# Design review: a minibinder against a MarR family regulator

This site posed the problem of covering a long, largely helical surface where aliphatic and aromatic side chains lay among charges of both signs. A binder had to shield the greasy parts from water while leaving the charged groups either paired or solvated. The target was a MarR family transcriptional regulator from Actinomycetes, possibly a single domain of it.

Target sequence: MTTSLPLWQLSCFGFAELAESVQRTHSALSQKVAAMRTAGWVQTVVGDDARTRKVMLTDQTRRVVDRLAAEWRAAEAAVADLEAGIPYPLSQVVTDIERALERQSFHDRIAEKLAEDPAWD

Starting minibinder, 71 residues: SLSGRSKLMYLYFKKRYPKMPKEVFEFLDEAFEAAKKAKTPEEKKEAKKLLQAAAFSFLLFLEEEEEEEEE

Predicted starting complex, target first:
């Protein structure tokens, strides 16, 4: 028997397992799976145990998922480079900005500047 | 409180995918972090399952975005 191994056969999700992983009801997950199957992102597989349904990602999804993973890793690396090149921890800078905006929102800061500009009137 | 790293990641992906729900980004962030932290074979297996579930959520968002234009 010369069959290629399905791409996600070792990573197939049973409906209960997938629902648990995404913390959703079976009903909510079933609706999402149906839409995904119609769009060609997933397929359902029924094994010898007919009461068990499994969801597999199709070959169509592999390229998209691989590109997403590559983009995610690149973005993480770029953030790390940025953090290594500045004199202050990025998280501390973000925290300080958040505190300043709590004292006066960005919207109010803009409104204040517009009130000073004769062209805005 | 999210790290500055996570916030920069979110700003990038929000610009890249303007209609992506924040919940989908958060799921991806959790899944990729689990994959980075996984050391044992069992942890790696669970991280793969989480990544696949997060990828499913992302693909659903992409499909929903394409269909909104046709109504």
């Amino acid at each position: 028997m010369t069959t290629s191994l399905p791409l996600w056969q070792l990573s197939c999700f049973g409906f209960a397992e997938l629902a648990e992983s995404v913390q959703r009801t079976h009903s909510a997950l079933s609706q999402k799976v149906a839409a995904m199957r119609t769009a060609g992102w997933v397929q359902t597989v029924v094994g010898d145990d007919a009461r068990t349904r499994k969801v597999m990602l199709t070959d169509q999804t592999r390229r998209v998922v691989d590109r997403l993973a590559a983009e995610w890793r690149a973005a993480e690396a770029a953030v790390a480079d940025l953090e290594a090149g500045i004199p202050y921890p990025l998280s501390q800078v973000v925290t300080d900005i958040e505190r300043a905006l709590e004292r006066q929102s960005f919207h109010d800061r803009i409104a204040e500047k517009l009130a000073e500009d004769p062209a805005w009137d | 409180s999210l790290s500055g790293r996570s916030k920069l990641m979110y700003l990038y992906f929000k610009k890249r995918y303007p209609k992506m729900p924040k919940e989908v980004f958060e799921f991806l962030d959790e899944a990729f972090e689990a994959a980075k932290k996984a050391k044992t074979p069992e942890e790696k297996k669970e991280a793969k399952k989480l990544l696949q579930a997060a990828a499913f959520s992302f693909l659903l968002f992409l499909e929903e975005e394409e269909e909104e234009e046709e109504e």

All structures and binding outcomes here were computed, and none was measured at the bench.

In the starting model, binder helix 1 ran along target Glu71, Ala75 and Val79 and reached Val94 and Glu98. Helix 2 gathered around target Trp72, and helix 3 stretched from target Trp8 and Phe13 to Met36 and Trp41. Each mutant was built from the best design up to that point, called the reference, and its substitutions were kept only if it was predicted to bind better.

## Helices 1 and 3 along the target

The first mutant carried Tyr12Asn and Leu59Ile, and it was predicted to bind about as tightly as the starting reference. In helix 1, Tyr12 had hydrogen-bonded to target Glu71 and rested against Ala75, whereas the shorter asparagine found no lasting partner. In helix 3, Ile59 met target Met36, Trp41 and Thr61 just as leucine had. The tyrosine's hydrogen bond seemed dispensable, although a new one between binder Asp29 and target Trp72 may have compensated.

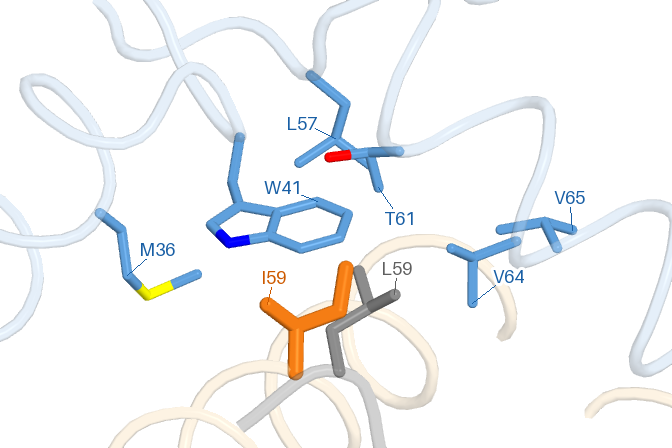
Leu59Ile, with the old side chain in gray, the new one in orange, and target residues including Met36, Trp41 and Thr61 in blue. Throughout, dashed lines are the polar contacts of just the one model drawn; a bond that most other predictions lack is treated as absent in the text.

Compared with the reference, the binder carrying Leu8Ile and Ala35Val showed a gain in predicted affinity. Ile8 in helix 1 kept leucine's contacts with target Val79 and Leu90 and added Val94, while binder position 35 in helix 2 stayed clear of the target. Isoleucine branches closer to the backbone and plausibly fitted this aliphatic patch better, but its effect was not separated from that of Val35. Both substitutions were carried forward.

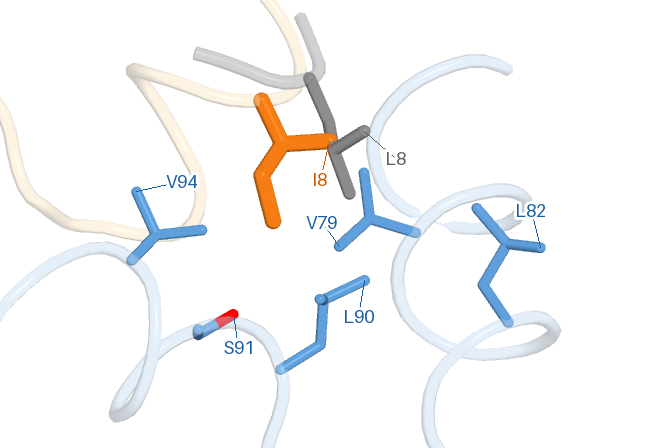
Leu8Ile beside target Val79, Leu90 and Val94.

For the Lys7His and Glu64Asp mutant, the computed result was a loss of binding relative to the reference. Lys7 in helix 1 had lain along target Val94 and Glu98; histidine kept the former contact and hydrogen-bonded to the latter. Near the end of helix 3, Asp64 formed a salt bridge with target Lys32 in place of glutamate's bridge to Arg24. Shorter reach at either position may have been the cost.

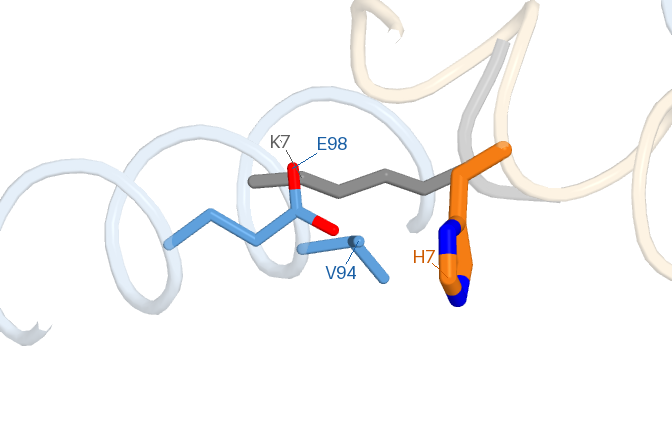
Lys7His beside target Val94 and Glu98.

Gly4Ala, Lys7Glu and Gln52Val together were predicted to be unfavorable. Ala4 settled against target Ser91 and Val94, but Glu7 lost touch with Val94 and Glu98, perhaps repelled by the latter's negative charge. In helix 3, Gln52 had hydrogen-bonded to the target backbone at Gln9 and Ser11. Valine's side chain could make no such bonds and lay against target Trp8 and Leu57. The loss could not be assigned to any one substitution.

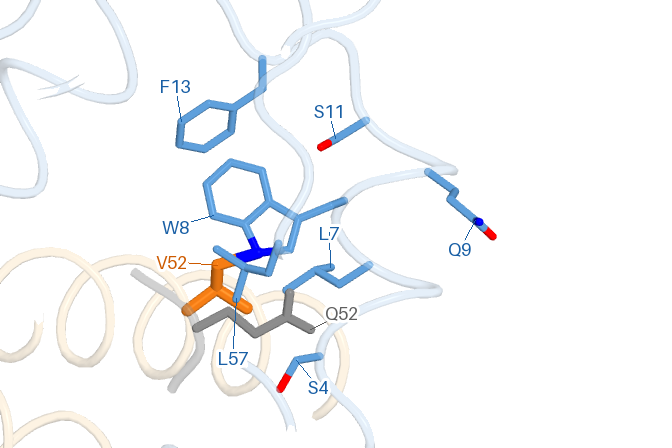
Gln52Val among target Trp8, Gln9, Ser11, Phe13 and Leu57.

## Helix 3 and the surface around target Trp41

For modelled binding, Glu63Phe was beneficial. The glutamate, late in helix 3, had only grazed target Ala35 and Met36, whereas the phenyl ring pressed against both and reached Trp41. A carboxylate offers little to such nonpolar neighbors, so burial of hydrophobic surface was the likely source of the gain. Nearby, binder Leu59 picked up target Leu57, Val64 and Val65. As the only substitution, Phe63 earned the credit and joined the reference.

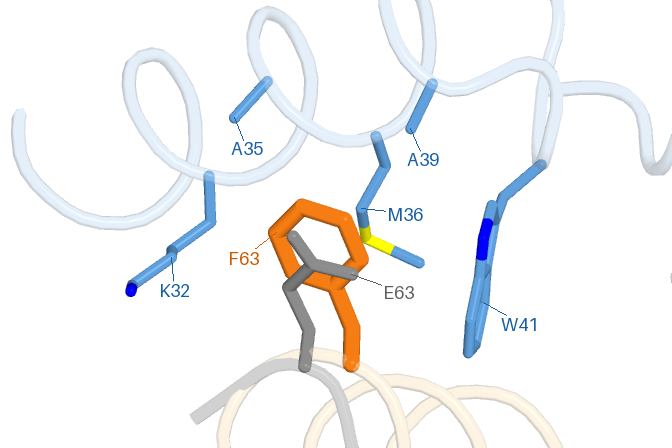
Glu63Phe beside target Ala35, Met36 and Trp41.

Next to this reference, the Arg5Thr, Lys49Arg and Glu64Phe mutant was predicted to bind worse. Thr5 in helix 1 touched target Val79 but gave up arginine's salt bridge to Glu76. Phe64 stayed against target Lys32 but forfeited the bridge to Arg24. Arg49 in helix 3 kept its pairing with target Glu17, adding contact with Phe13 and a hydrogen bond to the Cys12 backbone. The lost ion pairs may have outweighed these additions.

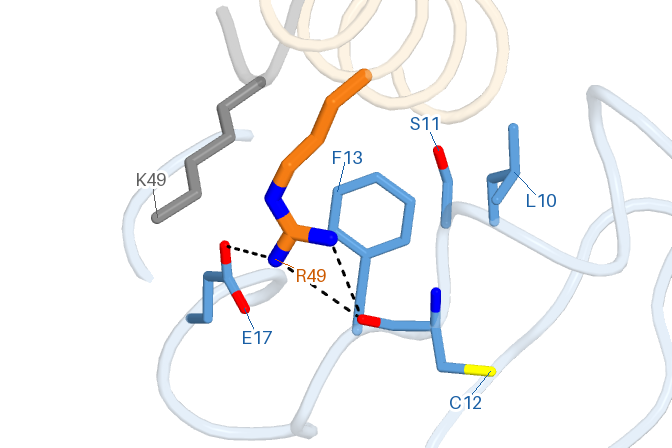
Lys49Arg beside target Cys12, Phe13 and Glu17.

Leu59Ala was evaluated alone, and the resulting binder was predicted to be about as tight as the reference. Leucine had nestled against target Leu57, Thr61, Val64 and Val65, while alanine scarcely reached the surface. Those contacts evidently contributed less than their appearance suggested. With no gain on offer, Leu59 stayed.

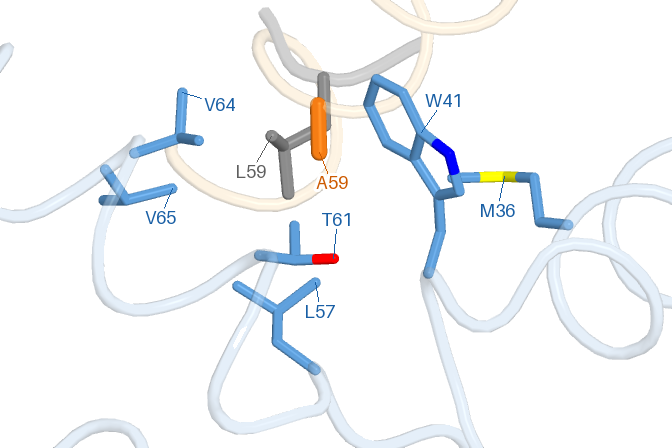
Leu59Ala among target Leu57, Thr61, Val64 and Val65.

Against the reference, the binder carrying Phe58Val showed a loss of predicted affinity. Both side chains touched target Leu68, but with valine, binder Ala55 lost target Val65 and binder Leu59 lost target Val64. The ring may have covered Leu68 more fully and helped seat helix 3, and valine's weaker preference for helices could also have mattered.

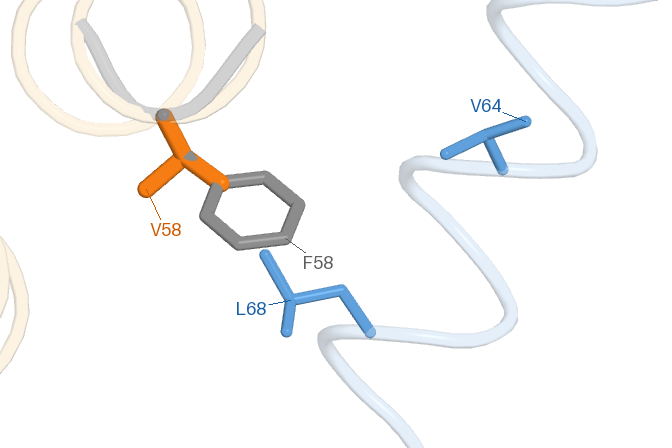
Phe58Val beside target Val64 and Leu68.

## The patches around target Glu76, Trp8 and Phe13

For the Arg5Lys, Ala53Gly and Ala55Ile mutant, the computed result was a gain in binding over the reference. Lys5 preserved the salt bridge to target Glu76 and added contact with Val79. In helix 3, Gly53 remained as marginal as alanine had been, while Ile55 presented more hydrocarbon to the same target partners, Trp8 and Val65. Binder Leu60 also reached target Val22, and binder Phe63 reached target Ala39. Closer nonpolar packing was a reasonable explanation, though no substitution was isolated. All three were carried forward.

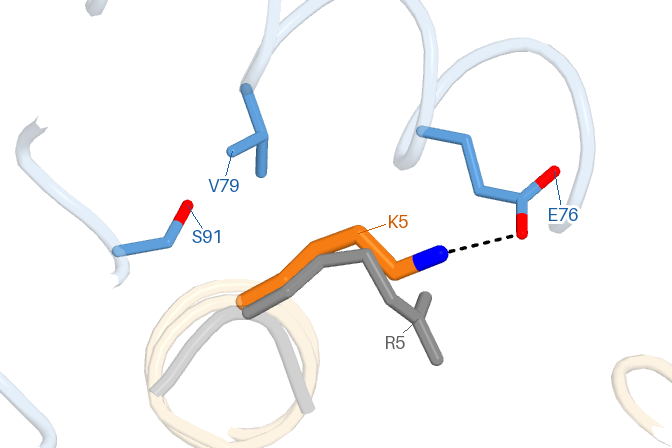
Arg5Lys beside target Glu76, Val79 and Ser91.

Glu23Asp with Gln52Lys had essentially no predicted effect on binding. Position 23 in helix 2 made no persistent contact with either acid. Gln52 by now only leaned on target Phe13; lysine did likewise and added a hydrogen bond to the target backbone at Cys12. That bond may merely have replaced one to water.

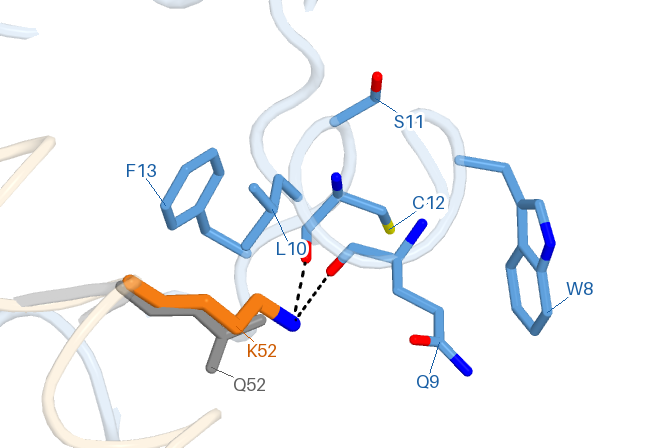
Gln52Lys beside target Ser11, Cys12 and Phe13.

For predicted binding, Gln52Met was neutral. Methionine kept the contact with target Phe13 and extended to Leu10 without evident benefit. Position 52 thus appeared to accept long, flexible side chains, whether polar, charged or hydrophobic.

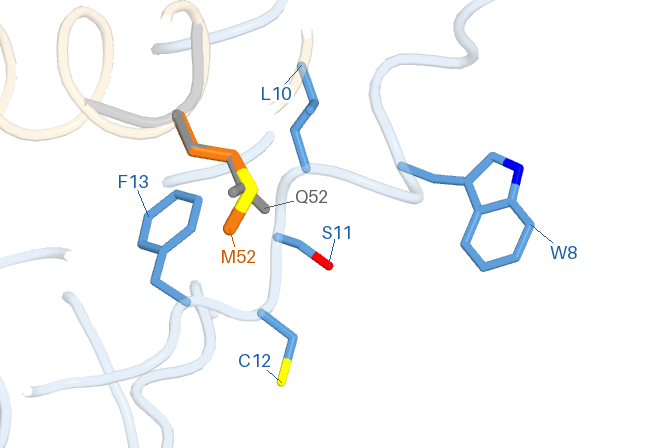
Gln52Met beside target Leu10 and Phe13.

Set beside the reference, the Met9Trp and Phe25Tyr mutant was expected to bind worse. Met9 in helix 1 had spanned target Trp72, Ala75 and Glu76, but tryptophan met only Trp72, and binder Lys5 lost its bridge to target Glu76. In helix 2, Tyr25 merely brushed target Trp72, where phenylalanine had made steady contact. Either the rigid indole or the added hydroxyl may have disturbed a close fit.

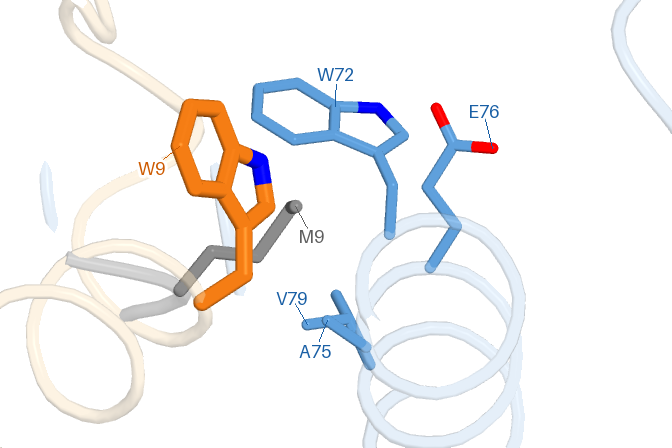
Met9Trp beside target Trp72, Ala75, Glu76 and Val79.

## The contact faces of helices 2 and 3

The next mutant combined Leu28Val, Phe63Asn and Glu64His, and it was predicted to be a far looser binder than the reference. Val28 in helix 2 kept target Trp72 but fell short of Leu68. Asn63 retained target Met36 and Trp41 while giving up the ring's contacts with Lys32, Ala35 and Ala39. His64 lost the salt bridges to target Arg24 and Lys32, and binder Glu67 also parted from Lys32. Losing nonpolar cover and charge pairing together probably explained the size of the drop.

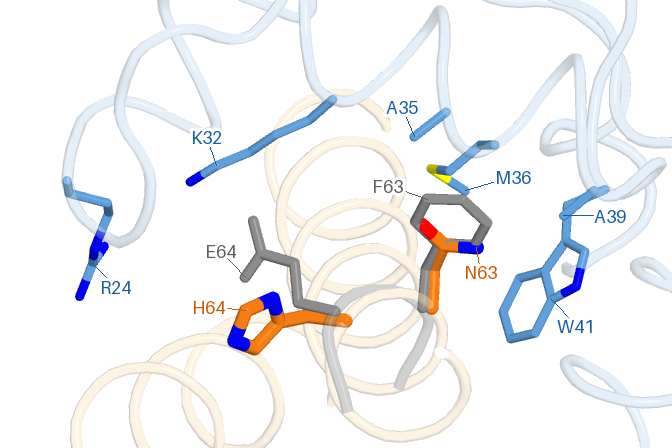
Phe63Asn and Glu64His among target Arg24, Lys32, Met36 and Trp41.

In comparison with the reference, the binder carrying Tyr17Phe and Gln52Lys showed no appreciable change in computed affinity. Removing the hydroxyl from Tyr17, in the loop after helix 1, ended its hydrogen bond to target Glu71. Lys52 again bonded to the target backbone at Cys12 and lay against Leu10 and Phe13. Since lysine had looked neutral before, the loop's hydrogen bond seemed to be worth little.

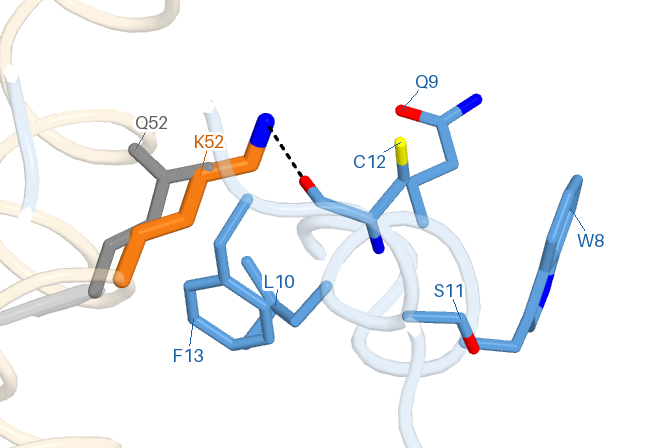
Gln52Lys beside target Leu10, Cys12 and Phe13.

For Leu59Tyr, the modelled result was a large loss of binding relative to the reference. Tyrosine kept target Leu57 and Thr61, exchanged Val65 for Met36 and Trp41, and hydrogen-bonded to Thr61 and the Trp41 backbone. Further along helix 3, however, Leu60 left target Val22, while binder Glu64 lost its packing against target Lys32 and binder Glu67 its salt bridge there. Because isoleucine and alanine had been tolerated, the likeliest reading was that the large, polar-tipped ring displaced the helix despite making attractive contacts of its own.

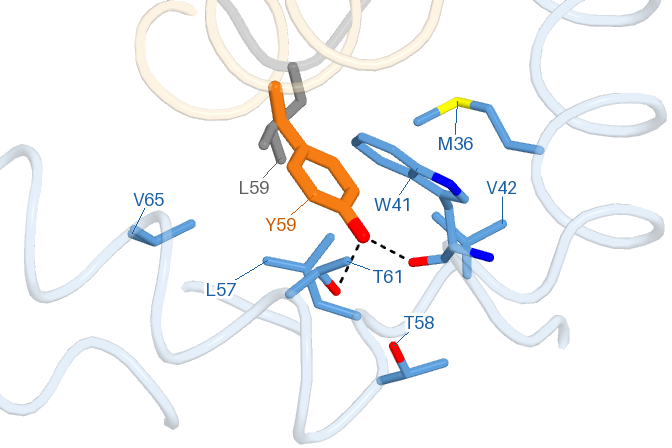
Leu59Tyr among target Met36, Trp41, Leu57 and Thr61.

The reversion Val35Ala made no real difference to predicted binding. Alanine touched target Thr3, where valine had found no steady partner. This suggested that Ile8 had supplied the gain when it and Val35 arrived together, although the background had since changed. The reference kept Val35.

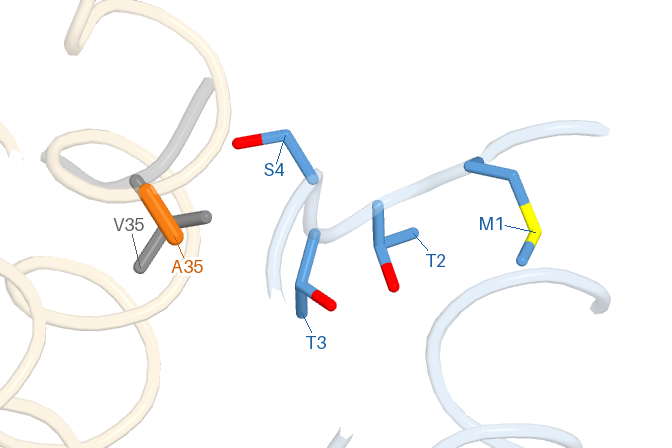
Val35Ala beside target Met1, Thr2, Thr3 and Ser4.

For computed binding, the combination of Phe32Leu, Gly53Gln and Ser57Ile was detrimental. Leu32 in helix 2 kept target Trp72 and added Trp8. In helix 3, Gln53 and Ile57 turned glancing approaches into contacts with target Ser21 and Val22, respectively. These local changes did not explain the loss. It may have arisen elsewhere on helix 2, where Phe25 slipped from target Trp72 and binder Leu28 from target Leu68.

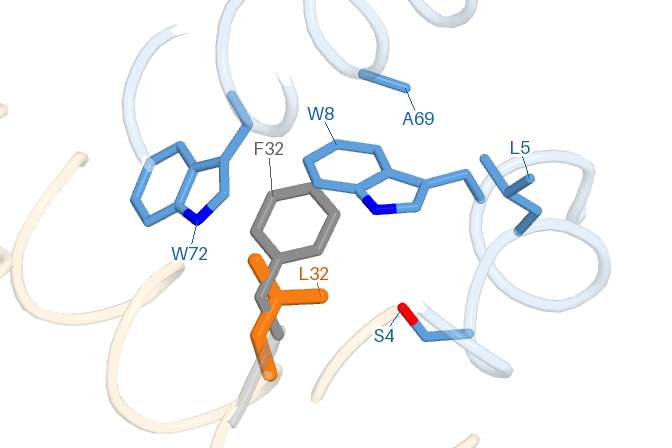
Phe32Leu among target Trp8, Ala69 and Trp72.

Next to the reference, the Leu60Trp, Phe63Lys and Glu66Tyr mutant was predicted to bind worse. Along helix 3, Trp60 kept target Lys32 and traded Val22 for His26, Ala35 and Met36, while binder Tyr66 closed in on target Trp41. Lys63 retained most of the phenyl ring's partners but placed a positive charge on a nonpolar patch near target Lys32. That mismatch, or crowding by tryptophan, may have been responsible, and binder Glu64 also lost its bridge to target Arg24.

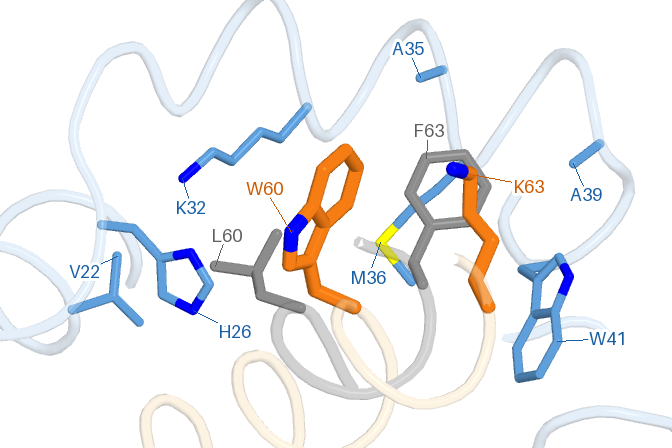
Phe63Lys and Leu60Trp among target Val22, His26, Lys32, Met36 and Trp41.

## The interface as a whole

The best design carried Arg5Lys, Leu8Ile, Ala35Val, Ala53Gly, Ala55Ile and Glu63Phe. It was predicted to bind far better than the start, with a confidently modelled interface.

Final sequence: SLSGKSKIMYLYFKKRYPKMPKEVFEFLDEAFEAVKKAKTPEEKKEAKKLLQGAIFSFLLFLFEEEEEEEE

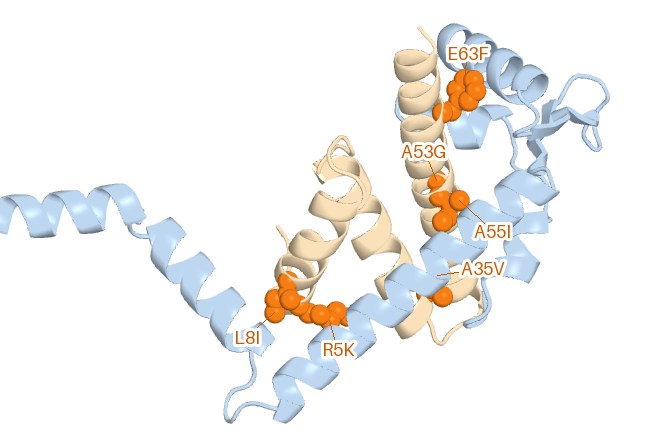
The final complex, with the target in pale blue, the binder in pale orange, and side chains that differ from the start as orange spheres.

The predictions favored well-fitted hydrophobic side chains flanked by complementary charges. The clearest evidence was for phenylalanine at binder position 63, over target Ala35, Met36 and Trp41, and at binder position 58, against target Leu68. Isoleucine was favored at binder position 8, facing target Val79, Leu90 and Val94, and less certainly at 55, facing target Trp8 and Val65. Evidence from combined substitutions supported keeping binder Met9, Phe25, Leu28 and Phe32 around target Trp72. It also supported a basic residue at binder position 5 for target Glu76, lysine at 7 for target Glu98, and glutamate at 64 for target Arg24 and Lys32.

The models were largely indifferent to the hydrogen bonds from binder Tyr12 and Tyr17, and to which long, flexible residue occupied position 52. In the binder, they argued against shrinking Phe58 and, more tentatively, against a polar residue at 63 or replacing Glu64. Position 59 was best kept aliphatic and no larger than leucine, since tyrosine's extra contacts there came with much weaker predicted binding.